The target is a KTSC domain-containing protein from Gammaproteobacteria.

Target sequence: MTPYANRSGDSGVVAYALVGDAIVVEFDGGALYLYDDVRPGAAQVRRMRALARAGRGLSGYISREVVGYRARLE

Starting antibody Fv, with heavy (HC) and light (LC) chains each numbered sequentially: VH: QVHLVQSGAEVKKPGASVKVSCKASGYDIGLLLIHWVRQAPGQRLEWMGWIFPLIDYTRYSQKFQDRVTITRDTSASTAYMELSSLRSEDTAVYYCALLGTELDGKLTNIWGQGTMVTVSS VL: DIVMTQSPDSLAVSLGERATINCKSSQNLYSPFFGKNLRAWYQQKPGQPPKLLFYWDFIRGSGVPDRFSGSGSGTDFTLTISSLQAEDVAVYYCHQSKGYPYTFGGGTKVEIK

Computed backbone of the complex, before any changes:
């Protein structure tokens, strides 16, 4: 897991992992979410990966645009 | 359906180690968060830690962090829990489980059958 | 550690009568992120692994009969069996997943009177 930079200062995203073409996102409170080309799909995952590396806008993109995930892991 | 099948009962002496296996079937183990929970006879359940096999990511209970190691072999679809420096108070049934995993929109709570580990002189 | 305190430790109830089990957590279990209380109820019969009864804000586990219900807040919550059946004899545990380490209550043994 790579710490999320949280350049805006108000993101609930704590960390992420880039795994193949997928992304794993860890939120505050400890939950892990897997996003892949099955759900929500490759295009949205690519954008999430770019936002994760940038450290800005990932939480907002997930909240506004991403309605699906492959798995919620608790 | 996801199924978790554990290795058989173990009898150990104090100071030894035990390694319990947990084989997942019916789903890709890399998409599961596998917890380890133990229960001493007549006692409450006690959470030990979890592994996310896809990225070999683990979390341990602080109580066990010095003695527990959770690993996986994704090609065998199996997770392992190893507890070292065993004491008599480690006598318990050890479970692997999915506690609150949502897979493809479905809440999944599945427990292995349990593995009895007895530590005696 | 978040301490989960159950009451009573044991409970004897006549067939067809109501059983009520209480759980109190040392911290509020509400997650603003999920908008839910991160707690659960488990049933465990002798020689068996635990079975999920309720997840978070009383999402019913698979195959859980309607006579089971859950209610409460993020600090005080209950499990109710409206009409006790013979197969409900078990130990019941509350559980929290709000904070590490995850913890369980001490259990409530339910017996037929």
């Amino acid at each position: 897991m790579t710490p999320y930079a949280n350049r805006s200062g108000d993101s609930g995203v704590v960390a992420y992992a880039l795994v193949g073409d997928a992304i794993v996102v860890e939120f505050d409170g400890g939950a892990l979410y897997l996003y892949d080309d099955v759900r929500p799909g490759a295009a949205q995952v690519r954008r999430m990966r770019a936002l994760a590396r940038a450290g800005r806008g990932l939480s907002g993109y997930i909240s506004r645009e991403v309605v699906g995930y492959r798995a919620r892991l608790e | 359906q996801v199924h978790l099948v554990q290795s058989g009962a173990e009898v150990k002496k104090p100071g030894a180690s035990v390694k319990v296996s947990c084989k997942a079937s019916g789903y890709d183990i890399g998409l599961l968060l596998i917890h380890w929970v133990r229960q001493a006879p007549g006692q409450r359940l006690e959470w030990m830690g979890w592994i996310f096999p896809l990225i070999d990511y683990t979390r341990y209970s602080q109580k066990f962090q010095d003695r527990v190691t959770i690993t996986r072999d994704t090609s065998a679809s199996t997770a392992y829990m190893e507890l070292s420096s065993l004491r008599s108070e480690d006598t318990a049934v050890y479970y692997c489980a999915l506690l609150g995993t949502e897979l493809d929109g479905k809440l999944t709570n599945i427990w292995g059958q349990g593995t009895m580990v007895t530590v005696s002189s | 550690d978040i301490v989960m305190t159950q009451s009573p430790d044991s409970l004897a109830v006549s067939l067809g009568e109501r059983a009520t089990i209480n759980c109190k957590s040392s911290q509020n279990l509400y997650s603003p992120f999920f908008g839910k209380n991160l707690r659960a109820w488990y049933q465990q019969k002798p020689g068996q692994p635990p079975k999920l009864l309720f997840y978070w804000d009383f999402i019913r586990g698979s195959g859980v009969p309607d006579r089971f219900s859950g209610s409460g807040s993020g600090t005080d919550f209950t499990l109710t069996i409206s009409s006790l059946q013979a197969e409900d004899v078990a130990v019941y545990y509350c559980h929290q997943s709000k904070g590490y380490p995850y913890t369980f209550g001490g259990g409530t043994k339910v017996e037929i009177k």

All structures and binding outcomes described here are computed predictions, not measurements.

The first step puts tyrosine in place of HC Leu33, in CDR-H1, and is predicted to weaken binding greatly. Leucine packs against target Leu73 and Glu74, at the end of the target sequence. Tyrosine yields no reliable pose, so crowding by its ring is only a possible explanation. The starting design remains the template.

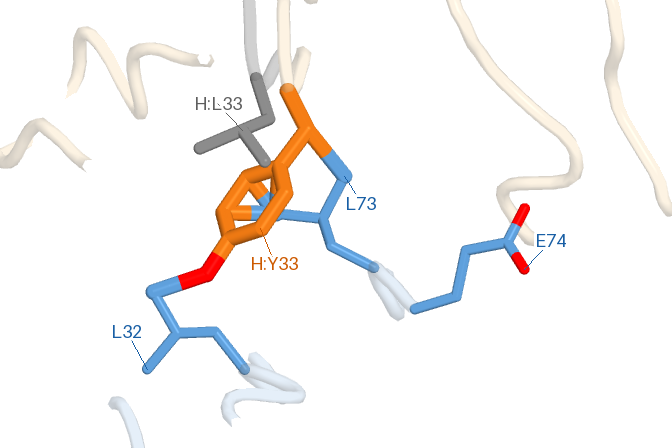
Tyrosine in place of HC Leu33 near target Leu73 and Glu74, with the old side chain gray, the new one orange and target residues blue. Each close-up shows one of several predicted models, with close polar atoms joined by dashes; the description keeps to bonds found in a majority of the models.

With histidine in place of LC Ser31, in CDR-L1, computed binding goes down. Serine has no consistent target contact, whereas histidine hydrogen-bonds to target Asp28, including its backbone. Contacts shift elsewhere, with HC Leu54 leaving target Val19 and LC Phe34 leaving target Ala31, but these shifts do not clearly explain the decline.

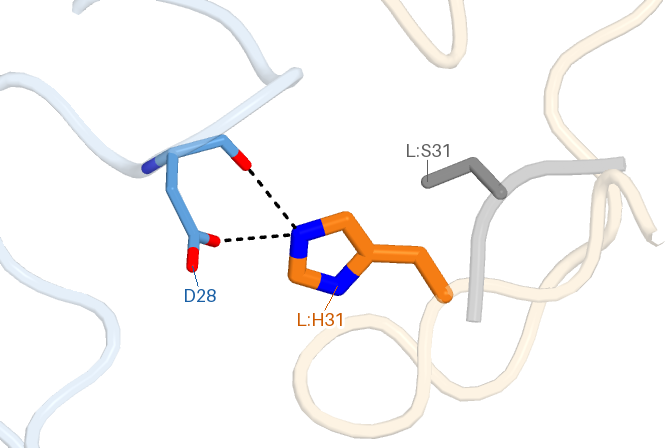
Histidine in place of LC Ser31, with target Asp28.

Valine in place of HC Gly100, in CDR-H3, underperforms in silico. The glycine backbone hydrogen-bonds to target Arg72, while valine only grazes Arg72 and Leu73. HC Glu102 also stops packing against target Arg72. In this template, the branched side chain seems to disturb the loop's fit.

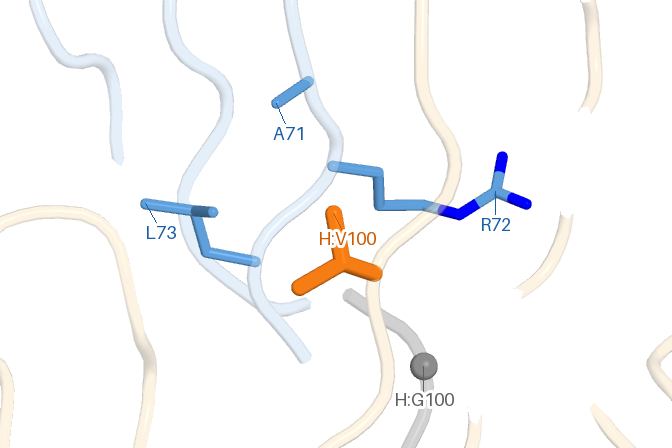
Valine in place of HC Gly100 near target Arg72 and Leu73, with the old binder overlaid on the new pose.

Lysine in place of HC Leu33 is predicted to strengthen binding. It keeps the packing on target Leu73 and Glu74, reaches Leu32, and hydrogen-bonds to the backbone of Gly30, Leu73 and Glu74. Its flexible hydrocarbon stem probably serves as leucine does, while its amine reaches backbone oxygens. HC Gly100 also gains a backbone bond to target Glu74. This design becomes the template.

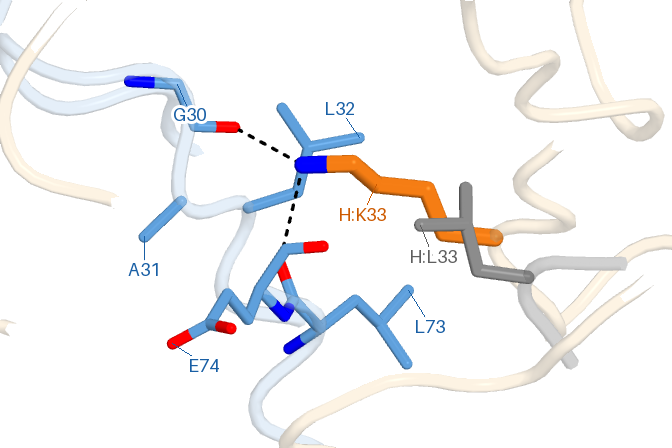
Lysine in place of HC Leu33, with target Gly30, Leu32, Leu73 and Glu74.

For glutamine in place of LC Tyr102, in CDR-L3, predicted binding is weaker. Tyrosine hydrogen-bonds to the backbone of target Gly29, in a loop. Glutamine is also polar but is shorter and more flexible, and it merely brushes target Glu74.

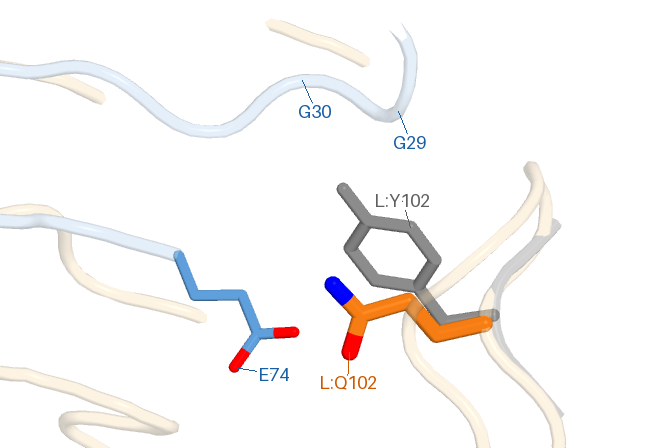
Glutamine in place of LC Tyr102, with target Gly29, Gly30 and Glu74.

Computed binding goes down with valine in place of LC Tyr102. Valine has no side-chain donor to replace the bond to target Gly29 and scarcely reaches that residue, suggesting that the position needs both length and a polar tip.

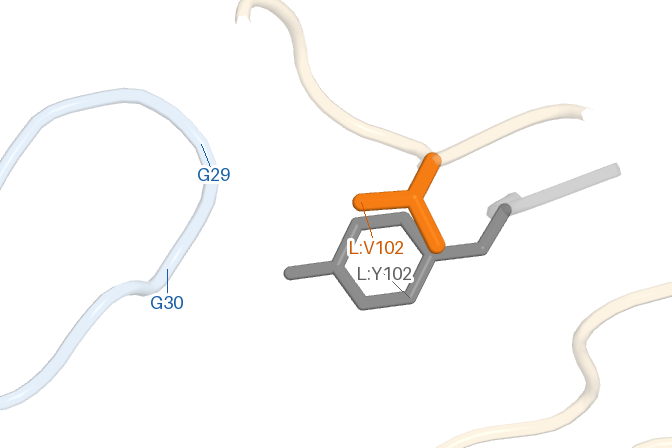
Valine in place of LC Tyr102, with target Gly29 and Gly30.

Histidine in place of HC Lys33 is predicted to weaken binding. It still packs on target Leu73 and Glu74 and bonds to the Glu74 backbone, but loses the bonds to Gly30 and Leu73 and the contact with Leu32. A short, rigid ring apparently cannot span the site as lysine does.

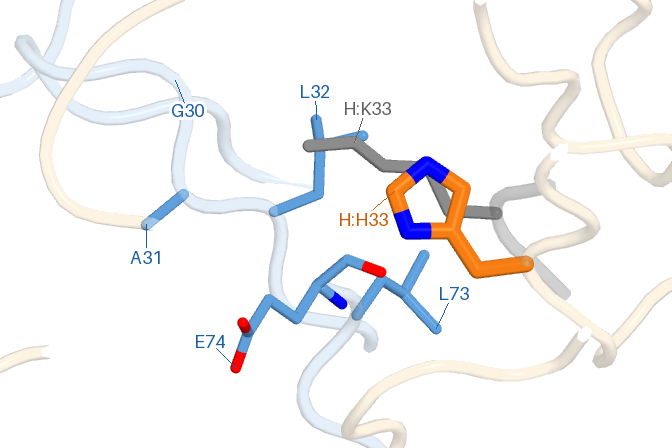
Histidine in place of HC Lys33, with target Gly30, Leu32, Leu73 and Glu74.

Leucine in place of LC Tyr100, in CDR-L3, leaves predicted binding about the same. Tyrosine rests against target Gly29 and Gly30, which leucine hardly contacts, and LC Phe33 gains packing on target Ile62. The ring's contact may contribute little, or the gain may offset its loss. The template keeps tyrosine.

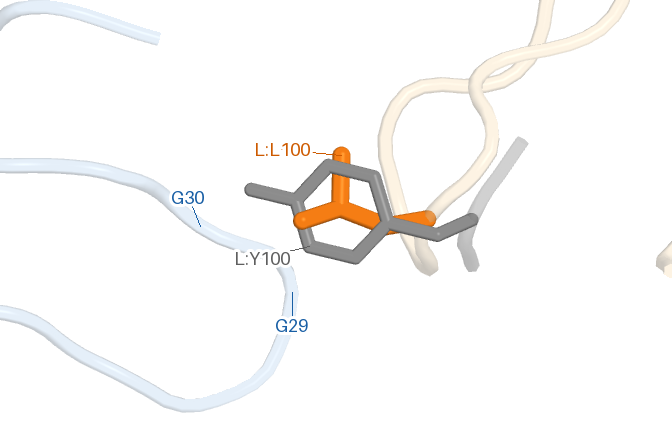
Leucine in place of LC Tyr100, with target Gly29 and Gly30.

With tyrosine in place of HC Leu32, in CDR-H1, computed binding goes down sharply. Leucine only skims target Leu73, whereas tyrosine packs against Glu74. However, HC Lys33 loses its bond and packing with target Leu73, and HC His35 loses its bond to the target Glu74 backbone. The larger ring probably upsets these neighboring interactions.

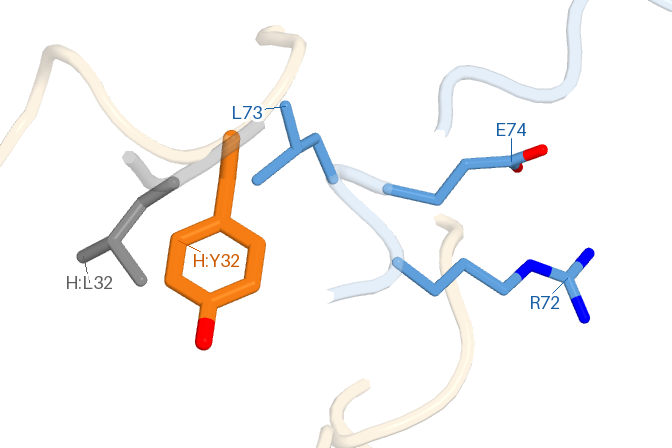
Tyrosine in place of HC Leu32, with target Arg72, Leu73 and Glu74.

Methionine in place of HC Tyr57, in CDR-H2, underperforms by a wide margin in silico. Tyrosine packs on target Met1 and Glu26 and hydrogen-bonds to Glu26, a strand residue. Methionine packs on target Met1 and Leu32 but offers the carboxylate no donor, which likely accounts for much of the loss.

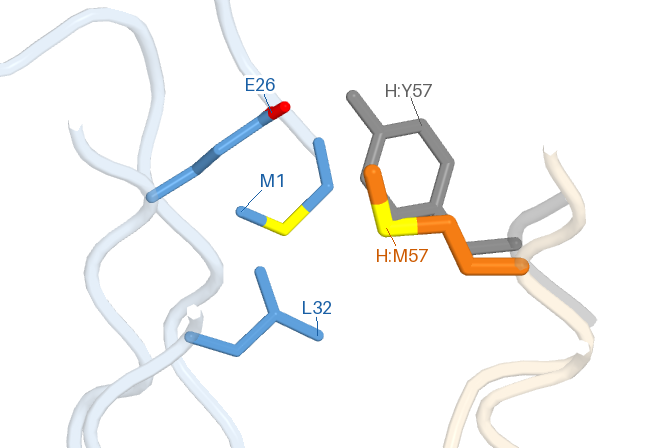
Methionine in place of HC Tyr57, with target Met1, Glu26 and Leu32.

Predicted binding is weaker with methionine in place of LC Tyr102. Methionine packs against target Glu74 and gives up the bond to Gly29. All three replacements at this position lose that bond and underperform, which points to a role for the tyrosine hydroxyl and the ring that positions it.

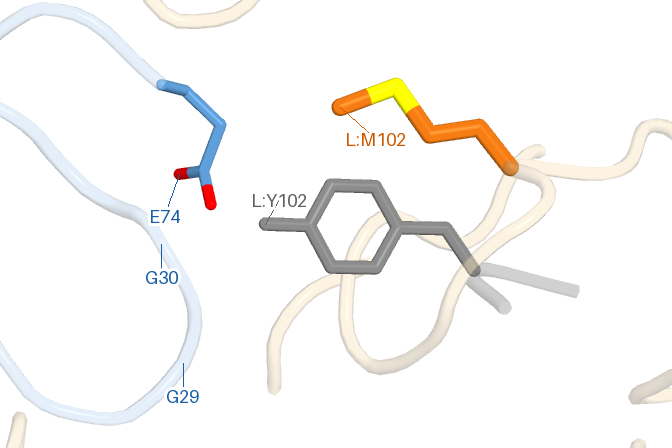
Methionine in place of LC Tyr102, with target Gly29, Gly30 and Glu74.

Glycine in place of HC Lys33 lowers computed binding. The lysine's hydrogen bonds and packing disappear, leaving only a marginal contact with target Leu73. HC Trp50 picks up packing on target Leu73 and Glu74, but this apparently does not compensate.

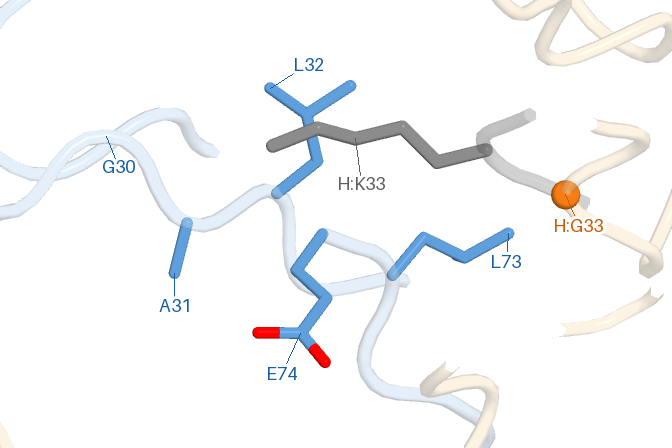
Glycine in place of HC Lys33, with target Gly30, Leu32, Leu73 and Glu74.

Histidine in place of HC Leu103, in CDR-H3, outperforms the template in silico. Leucine lies loosely beside target Arg70, Ala71 and Leu73, whereas histidine packs on Ala71. HC Thr101 gains packing on target Leu73 and LC Trp56 on target Glu74, although HC Leu54 leaves target Val19. The flat ring may sit better against this strand, and the change is carried forward.

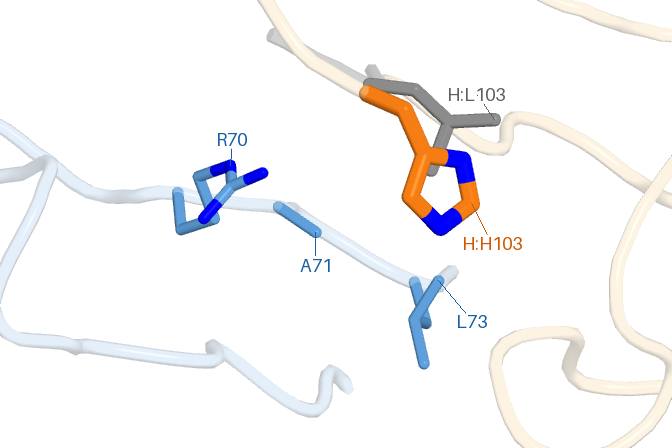
Histidine in place of HC Leu103, with target Arg70, Ala71 and Leu73.

Valine in place of HC Gly100, now alongside HC Lys33 and His103, is predicted to strengthen binding. Here glycine already makes a backbone-to-backbone bond with target Glu74, and valine keeps it while adding packing on that residue. Some contacts with target Leu73 and Arg72 are lost. The same change underperforms in the starting design, so the intervening changes may position the loop to accept it, though their roles are not separated. Valine joins the template.

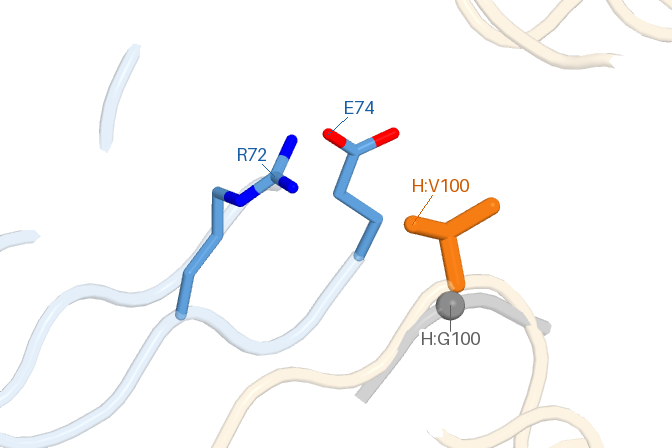
Valine in place of HC Gly100, with target Arg72 and Glu74.

For tyrosine in place of HC Val100, predicted binding is much weaker. Tyrosine packs on target Leu73, giving up valine's contacts with Glu74. The backbone bond to target Glu74 passes to HC Leu99, and that to target Arg72 passes from HC Glu102 to HC Thr101. HC Glu102 also loses target Tyr69. The bulky ring appears to push the loop out of register by one residue.

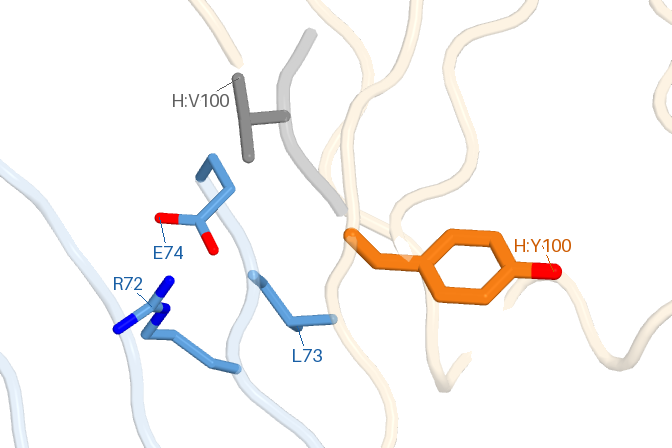
Tyrosine in place of HC Val100 near target Arg72, Leu73 and Glu74, with the old binder overlaid on the new pose.

The best design combines HC Lys33, Val100 and His103 with an unchanged LC. Its predicted binding is much stronger than that of the starting design, and its interface is modelled with confidence.

Final sequence: VH: QVHLVQSGAEVKKPGASVKVSCKASGYDIGLLKIHWVRQAPGQRLEWMGWIFPLIDYTRYSQKFQDRVTITRDTSASTAYMELSSLRSEDTAVYYCALLVTEHDGKLTNIWGQGTMVTVSS VL: DIVMTQSPDSLAVSLGERATINCKSSQNLYSPFFGKNLRAWYQQKPGQPPKLLFYWDFIRGSGVPDRFSGSGSGTDFTLTISSLQAEDVAVYYCHQSKGYPYTFGGGTKVEIK

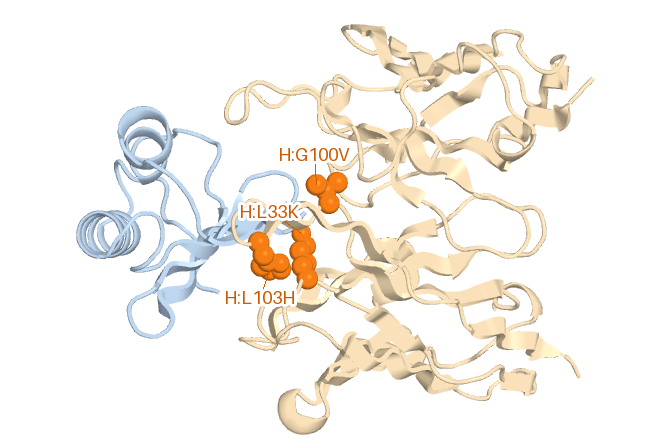
The final complex, with the target pale blue, the binder pale orange and side chains that differ from the start as orange spheres.

The predictions favor a binder that grips target Arg70 through Glu74 by both backbone and side chains. HC position 33 does best with lysine, a long, flexible donor that reaches the backbone of target Gly30 and Glu74. With HC Lys33 and His103 present, compact valine suits HC position 100, and the histidine ring packs on target Ala71 and Leu73. Tyrosines are favored at HC position 57 and LC position 102, where they bond to target Glu26 and Gly29, respectively, while LC position 100 tolerates leucine.

Other modelled contacts are untested by any change. HC Glu102 pairs with target Arg72, HC Asp104 with target Arg39 and Arg70, and HC Arg59 with target Glu26. HC Trp50 and Phe52 cover target Leu32, and LC Phe33 and Phe34 cover target Phe27.

The predictions disfavor tyrosine at HC positions 32, 33 and 100, histidine at LC position 31, and removal of the hydrogen bonds from HC Tyr57 or LC Tyr102. New contacts appear to help only when the backbone bonding to the end of the target largely survives.